# Designing a minibinder for ribosome-binding factor A

The target is ribosome-binding factor A from Alphaproteobacteria.

Target sequence: MAESHRQQRVAERIRKILSGELSKGNFSDAVLDRQPITLTHVDPSPDLRHAKVYFTALGGVALVSEDKIKEALSRHKTRLQAALGRQLTMKFTPKLTFIADDAFDKADHMNRLIQGLPQAS

Starting binder: SKEKYKARARRALKRALKILRKLSRKHGPNPALSDAAVKLIMKHYAKVIKRIDNDDDDDDEDYELEVDRFKDILADLLLNFRRLIRSQ

Predicted starting complex, target first:
């Protein structure tokens, strides 16, 4: 239980650092320059060597597909990981994987329908 | 204790929706963008409430962190909405 609290704090540090770096701009990337991106959640591995970074894009589906946003973020992994290395006091800088948040919500929505909240009552 | 944090989340939600309406009126309505923004705001509100309700450990620090993250997400979504609605 104590480790889950600490892991949440580290996850929030990562999210804030990456959000700050994205807000600075200057990526010289057609996708990132036009498509505002919100980081909603970070899920670090227990050893903190990897972190899943969840994103959403307001209005972006009409402009740029989620796959293209994921590719754009991945192209700039080095800069984003460098920002983590400068601001986190850890032995390893986590390797980042970017995941669209709506994919998780679709699975969660379908799970609720199958478990049938009305069926269970 | 849970009710204190849920009330803080609800106040943040109400403030965010008020700002969203103000931005829409100021820069001209964009129903698709506004609907998308409301949908995302409500989704993350439901998530924060669910996390507070489903936490078997009564740890104020965990609730505080969840509310703070929710407020950060709202602020960022509103900034992004402002940028998009001004450019359209």
């Amino acid at each position: 239980m104590a480790e889950s609290h600490r892991q949440q704090r580290v996850a929030e540090r990562i999210r804030k650092i990456l959000s700050g770096e994205l807000s600075k701009g200057n990526f010289s990337d057609a996708v990132l320059d036009r498509q505002p991106i919100t980081l909603t959640h970070v899920d670090p591995s227990p050893d903190l060597r990897h972190a899943k970074v969840y994103f959403t894009a307001l209005g972006g589906v009409a402009l740029v597909s989620e796959d293209k946003i994921k590719e754009a973020l991945s192209r700039h992994k080095t800069r984003l990981q460098a920002a983590l290395g400068r601001q986190l006091t850890m032995k390893f800088t986590p390797k980042l994987t970017f995941i669209a948040d709506d994919a998780f919500d679709k699975a969660d929505h379908m799970n609720r329908l199958i478990q049938g909240l009305p069926q269970a009552s | 204790s849970k009710e204190k944090y849920k009330a803080r989340a609800r106040r943040a939600l109400k403030r965010a929706l008020k700002i969203l309406r103000k931005l829409s009126r100021k820069h001209g309505p964009n129903p698709a963008l506004s609907d998308a923004a409301v949908k995302l705001i409500m989704k993350h509100y439901a998530k924060v409430i669910k996390r507070i309700d489903n936490d078997d450990d009564d740890d104020d620090e965990d609730y505080e962190l969840e509310v703070d993250r929710f407020k950060d997400i709202l602020a960022d979504l509103l900034l992004n909405f402002r940028r998009l609605i001004r450019s359209q």

Every structure and binding effect here is a computed estimate, presumably reasonable but never measured.

## The target's Leu58 loop and first helix

The first candidate combines L33R and L84W. Binder Leu33, in helix 2, rests against target Leu58, while Leu84, in helix 3, touches target Pro36 and Leu58. The predicted call is much weaker binding. Arg33 finds no stable partner, and Trp84 trades target Pro36 for Gly59 and Leu63, keeping Leu58. Charge and extra bulk may both suit this nonpolar patch poorly.

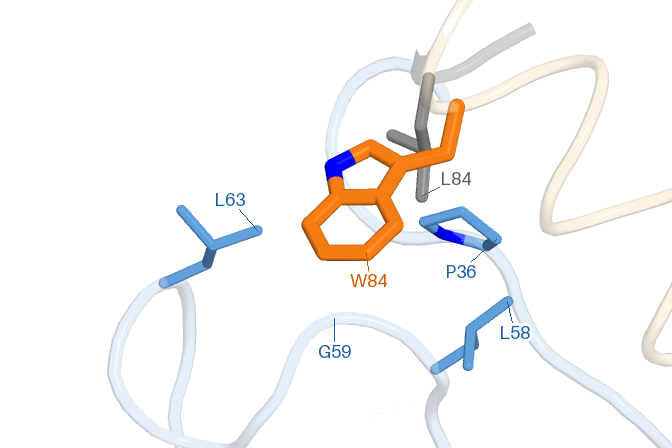
L84W near target Pro36, Leu58, Gly59 and Leu63, with the old side chain gray, the new one orange and target residues blue. Here and below, any dashes link polar atoms that lie close in one sampled model; some don't hold up in repeat predictions, and the text doesn't count them.

Next come R69Y and R83I in helix 3. Binder Arg69 lies against target Glu12 and Arg15, forming a salt bridge with Glu12, and Arg83 touches target Pro36. Binding is tentatively predicted to fall sharply. Both replacements keep those neighbors, but neutral tyrosine cannot form the salt bridge, a plausible cost. The binder also shifts, rearranging the salt bridges of helix 2.

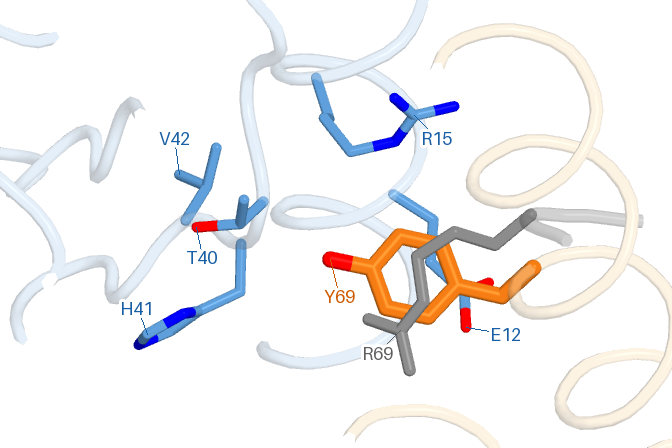
R69Y near target Glu12, Arg15, Thr40 and His41.

L33V alone shortens a binder side chain that meets target Leu58. For binding, it is predicted to be harmful. Val33 touches target Val61 instead, suggesting that nonpolar character is insufficient without leucine's reach or shape.

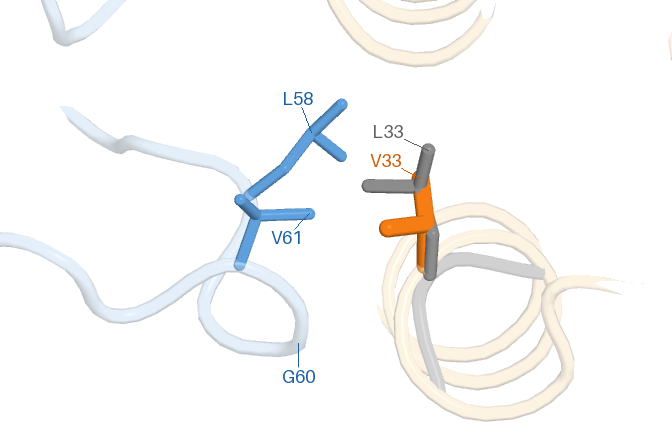
L33V near target Leu58 and Val61, with the old binder overlaid on the new pose.

D57K reverses the charge of a binder loop residue that has no lasting target contact. According to the prediction, this variant binds about as well as the best design so far, still the starting sequence. Lys57 only grazes target Ser4. The pose moves and binder Lys43 loses its salt bridge to target Asp105, which thus appears dispensable.

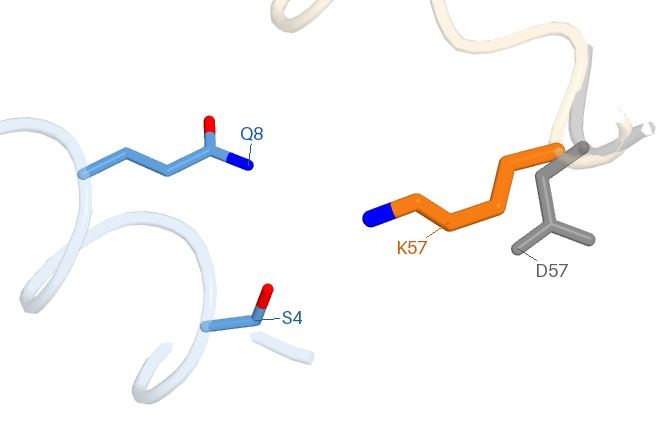
D57K near target Ser4 and Gln8, with the old binder overlaid on the new pose.

E66L and L84I alter helix 3, where binder Glu66 brushes target Gln8 and Leu84 meets target Pro36 and Leu58. The pair reduces predicted affinity. Leu66 has no steady partner, while Ile84 retains both neighbors. The contacts explain little, although an exposed leucine or isoleucine's different branching could be responsible.

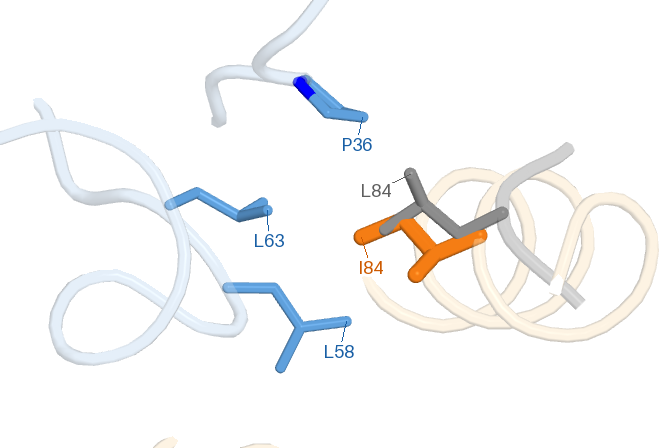
L84I near target Pro36, Leu58 and Leu63.

## The central strand and the start of binder helix 3

K47H and I73N replace binder Lys47, which forms a salt bridge with target Asp101, and Ile73, which sits against target Thr40 on a strand. With them, the modelled complex seems far more loosely bound. No reliable arrangement emerges, so new contacts cannot be read. Losing the charge pair, making a central nonpolar residue polar, or both could explain this.

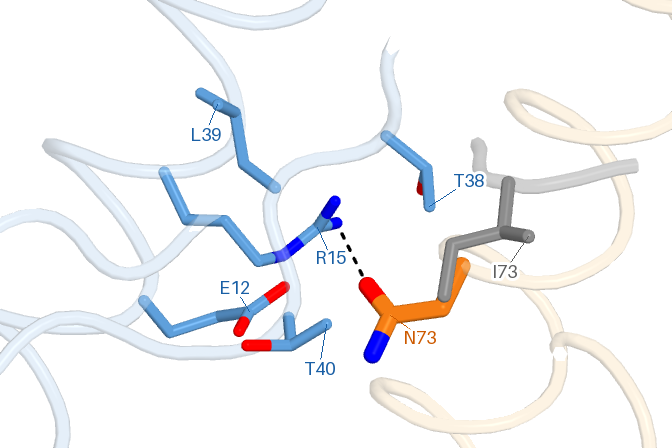
I73N near target Arg15, Thr38, Leu39 and Thr40.

The next candidate carries K50R and D62L. Binder Lys50, in helix 2, has no regular partner, and Asp62, in helix 3, hydrogen-bonds to target His5. The predicted call is stronger binding, and this becomes the best design so far. Arg50 makes no persistent contact in this model, and Leu62 only skims target Gln8. These contacts do not explain the gain, and neither substitution can be credited alone.

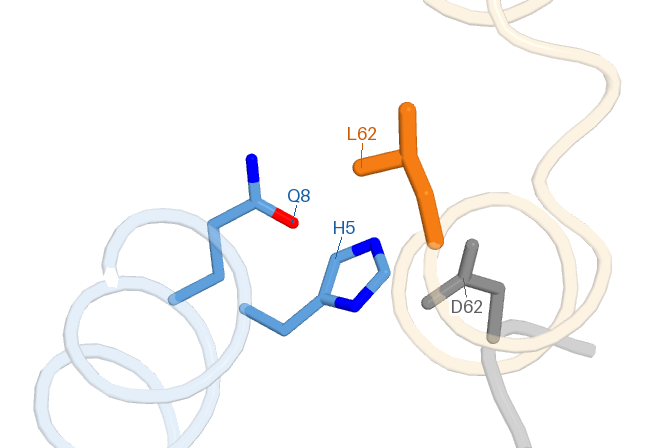
D62L near target His5 and Gln8.

D59I and R83N are tried on this new background. Binder Asp59, in a loop, leans on target His5 and hydrogen-bonds to it, while Arg83 touches target Pro36. The tentative prediction is reduced binding. Ile59 stays against His5 but cannot hydrogen-bond, and the shorter Asn83 lets go of Pro36. Binder Glu61 also loses packing against His5, so a disturbed polar cluster may contribute.

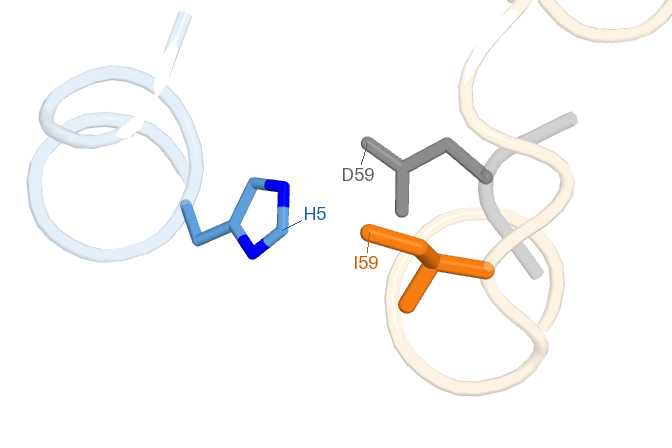
D59I beside target His5.

E61S and L84F change opposite ends of helix 3. Binder Glu61 contacts and hydrogen-bonds to target His5 and forms a salt bridge with Arg9; Leu84 now touches target Pro36, Leu58 and Leu63. Together they are predicted to be very harmful to binding. Ser61 offers only a hydrogen bond to Arg9, Phe84 keeps only Leu63, and binder Ala37 loses target Leu58. Both ends probably lose their grip.

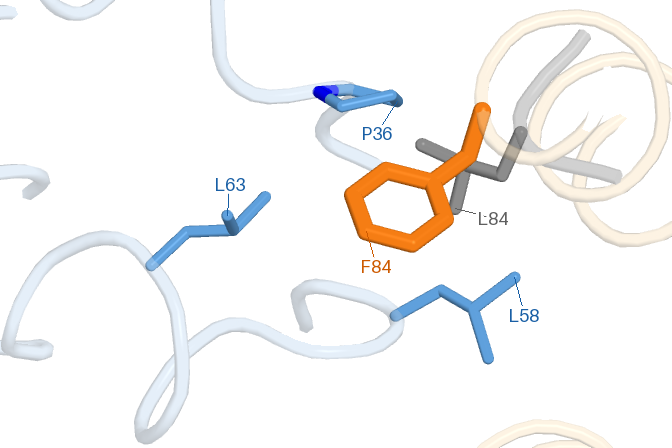
L84F near target Pro36, Leu58 and Leu63.

H44Q changes a binder residue in helix 2 that lies against target Thr40. According to the prediction, this variant binds better than the best design so far, and it takes that place. Gln44 keeps Thr40 and adds a hydrogen bond to target Asp101. Its flexible chain and terminal amide apparently let it serve both partners.

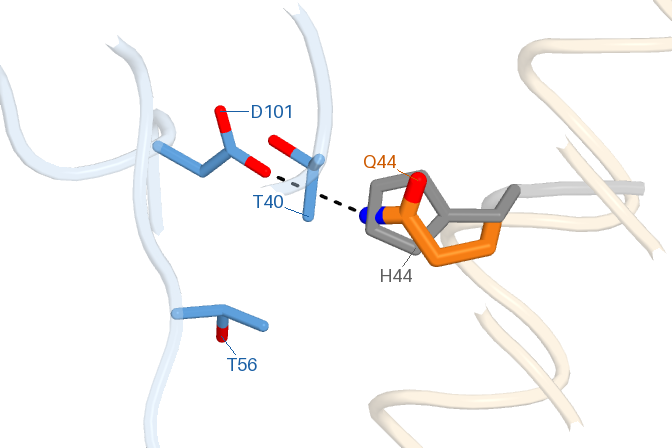
H44Q near target Thr40, Thr56 and Asp101.

## Binder loops, helix 2 and the interface edges

G28P stiffens a binder loop at a glycine with no steady target contact. The substitution is neutral for predicted affinity and is not kept. Pro28 also stays clear of the target, which probably explains the tolerance.

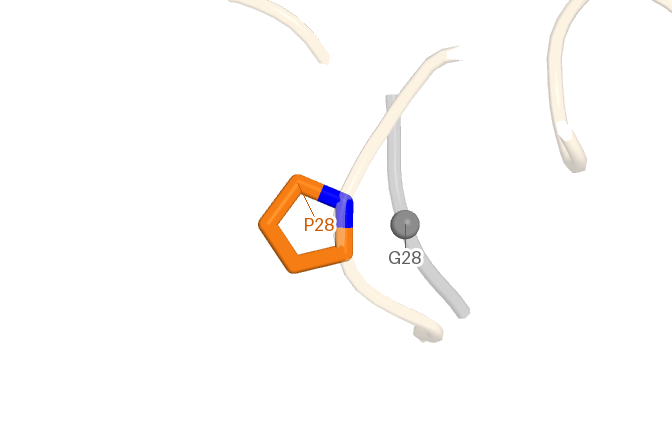
G28P, with no target residue close enough to be drawn.

E61L and L84Q replace binder Glu61, partner of target His5 and Arg9, and Leu84, neighbor of target Pro36, Leu58 and Leu63. The modelled complex seems more loosely bound. Leu61 merely brushes His5. Gln84 keeps Pro36 and Leu58 and hydrogen-bonds to the Leu58 backbone, but loses Leu63. That new bond apparently cannot offset the lost polar and nonpolar contacts.

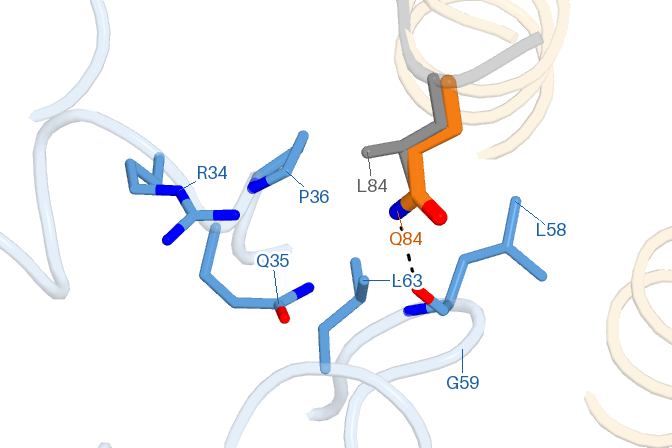
L84Q near target Pro36, Leu58, Gly59 and Leu63.

Y45F and L62M are conservative substitutions. Binder Tyr45, in helix 2, has no regular target partner, and Leu62 lightly touches target His5 and Gln8. The predicted call is no real change, so neither is kept. Phe45 remains unengaged, while Met62 settles more fully against both residues. Added contact at this edge seems to bring little.

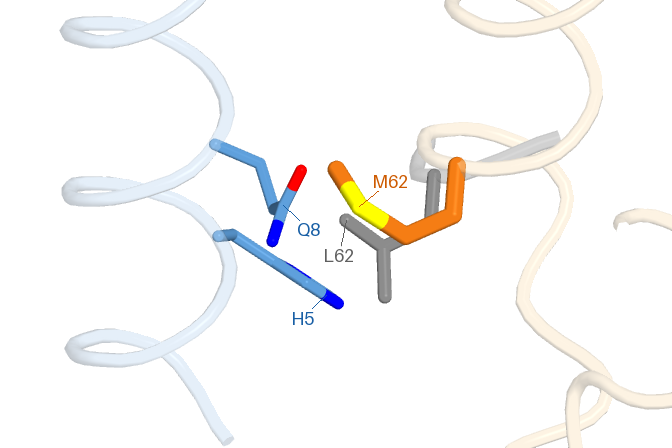
L62M near target His5 and Gln8.

K18Y and Q44S follow. Binder Lys18, in helix 1, has no lasting target contact, whereas Gln44 links target Thr40 and Asp101. Binding is tentatively predicted to decline. Neither new residue holds the target, and binder Arg69 loses a hydrogen bond to the backbone of target Thr40. Serine's short reach is the likelier cause, though it is not tested alone.

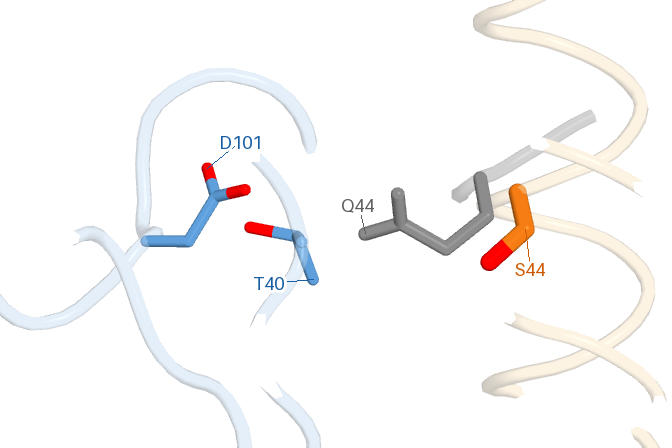
Q44S near target Thr40 and Asp101.

M42R and K43R change neighbors in helix 2. Binder Met42 nestles against target Ile114 and Leu117, and Lys43 skims target Asp101, Asp102 and Ala103. For binding, the pair is predicted to be inconsequential, and it is set aside. Arg42 gives up the nonpolar contacts, while Arg43 grazes target Asp102 and Asp105. Either this edge matters little or the two effects cancel.

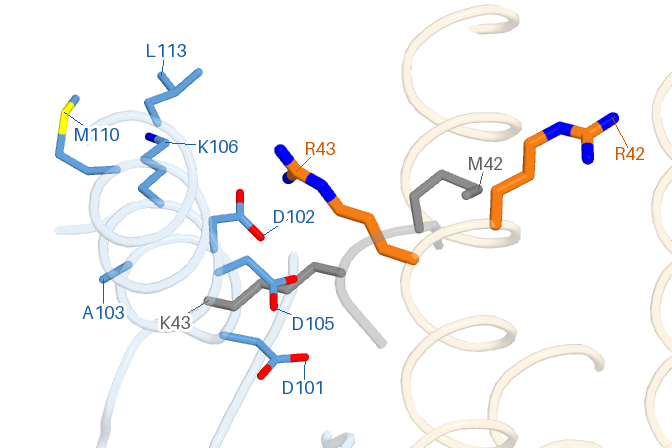
M42R and K43R near target Asp101, Asp102, Asp105, Met110 and Leu113.

F81Y adds a hydroxyl to a binder ring in helix 3 that meets target Leu58. According to the prediction, the variant binds much like the best design so far, which stays unchanged. Tyr81 preserves the contact, suggesting that the ring does the work.

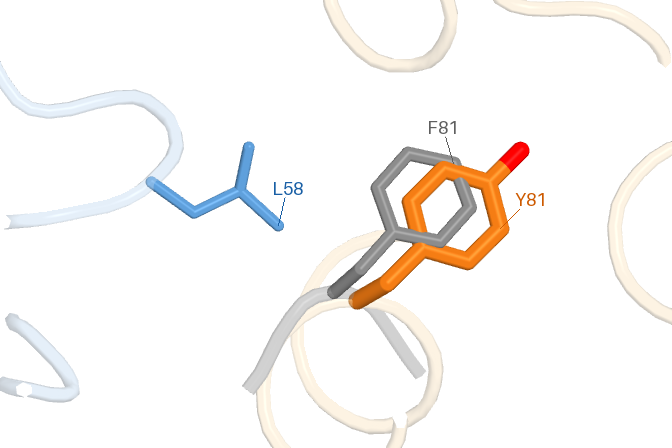
F81Y beside target Leu58.

## The whole interface

The best design overall carries H44Q, K50R and D62L. Its interface is modelled with confidence, and it is predicted to bind far better than the starting binder.

Final binder: SKEKYKARARRALKRALKILRKLSRKHGPNPALSDAAVKLIMKQYAKVIRRIDNDDDDDDELYELEVDRFKDILADLLLNFRRLIRSQ

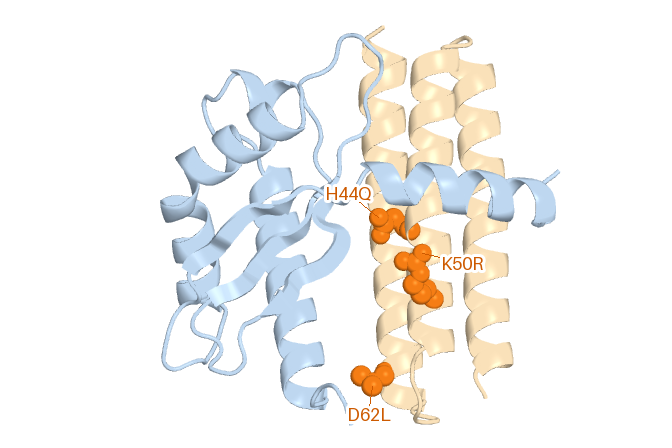
The final complex, with the target pale blue, the binder pale orange and side chains that differ from the start as orange spheres.

Around target Leu58, the predictions favor nonpolar binder residues: Ala37, Leu40, an aromatic ring at 81 and Leu84, which also reaches target Pro36 and Leu63. Every candidate replacing Leu84 fares worse, although each carries a second substitution. Leucine is also preferred to valine at binder position 33, even though it makes no steady contact in the final model.

At the center, the favored design sets Ile73 and Leu77 against target Thr40 and Thr38, with Asp76 and Asn80 hydrogen-bonding to Thr38. Binder position 44 is best served by a polar side chain long enough to span target Thr40 and Asp101, and glutamine has direct support there.

Elsewhere, the predictions favor complementary polar partners: binder Asp59 and Glu61 for target His5, Glu61 for Arg9, Arg69 for Glu12, and Lys47 for Asp101. Arg50, which hydrogen-bonds to target His109 in the final model, and Leu62 are supported only as a pair. The predictions argue against removing these polar partners, making position 73 polar, or putting a bulky ring at 84, though each warning comes from paired substitutions.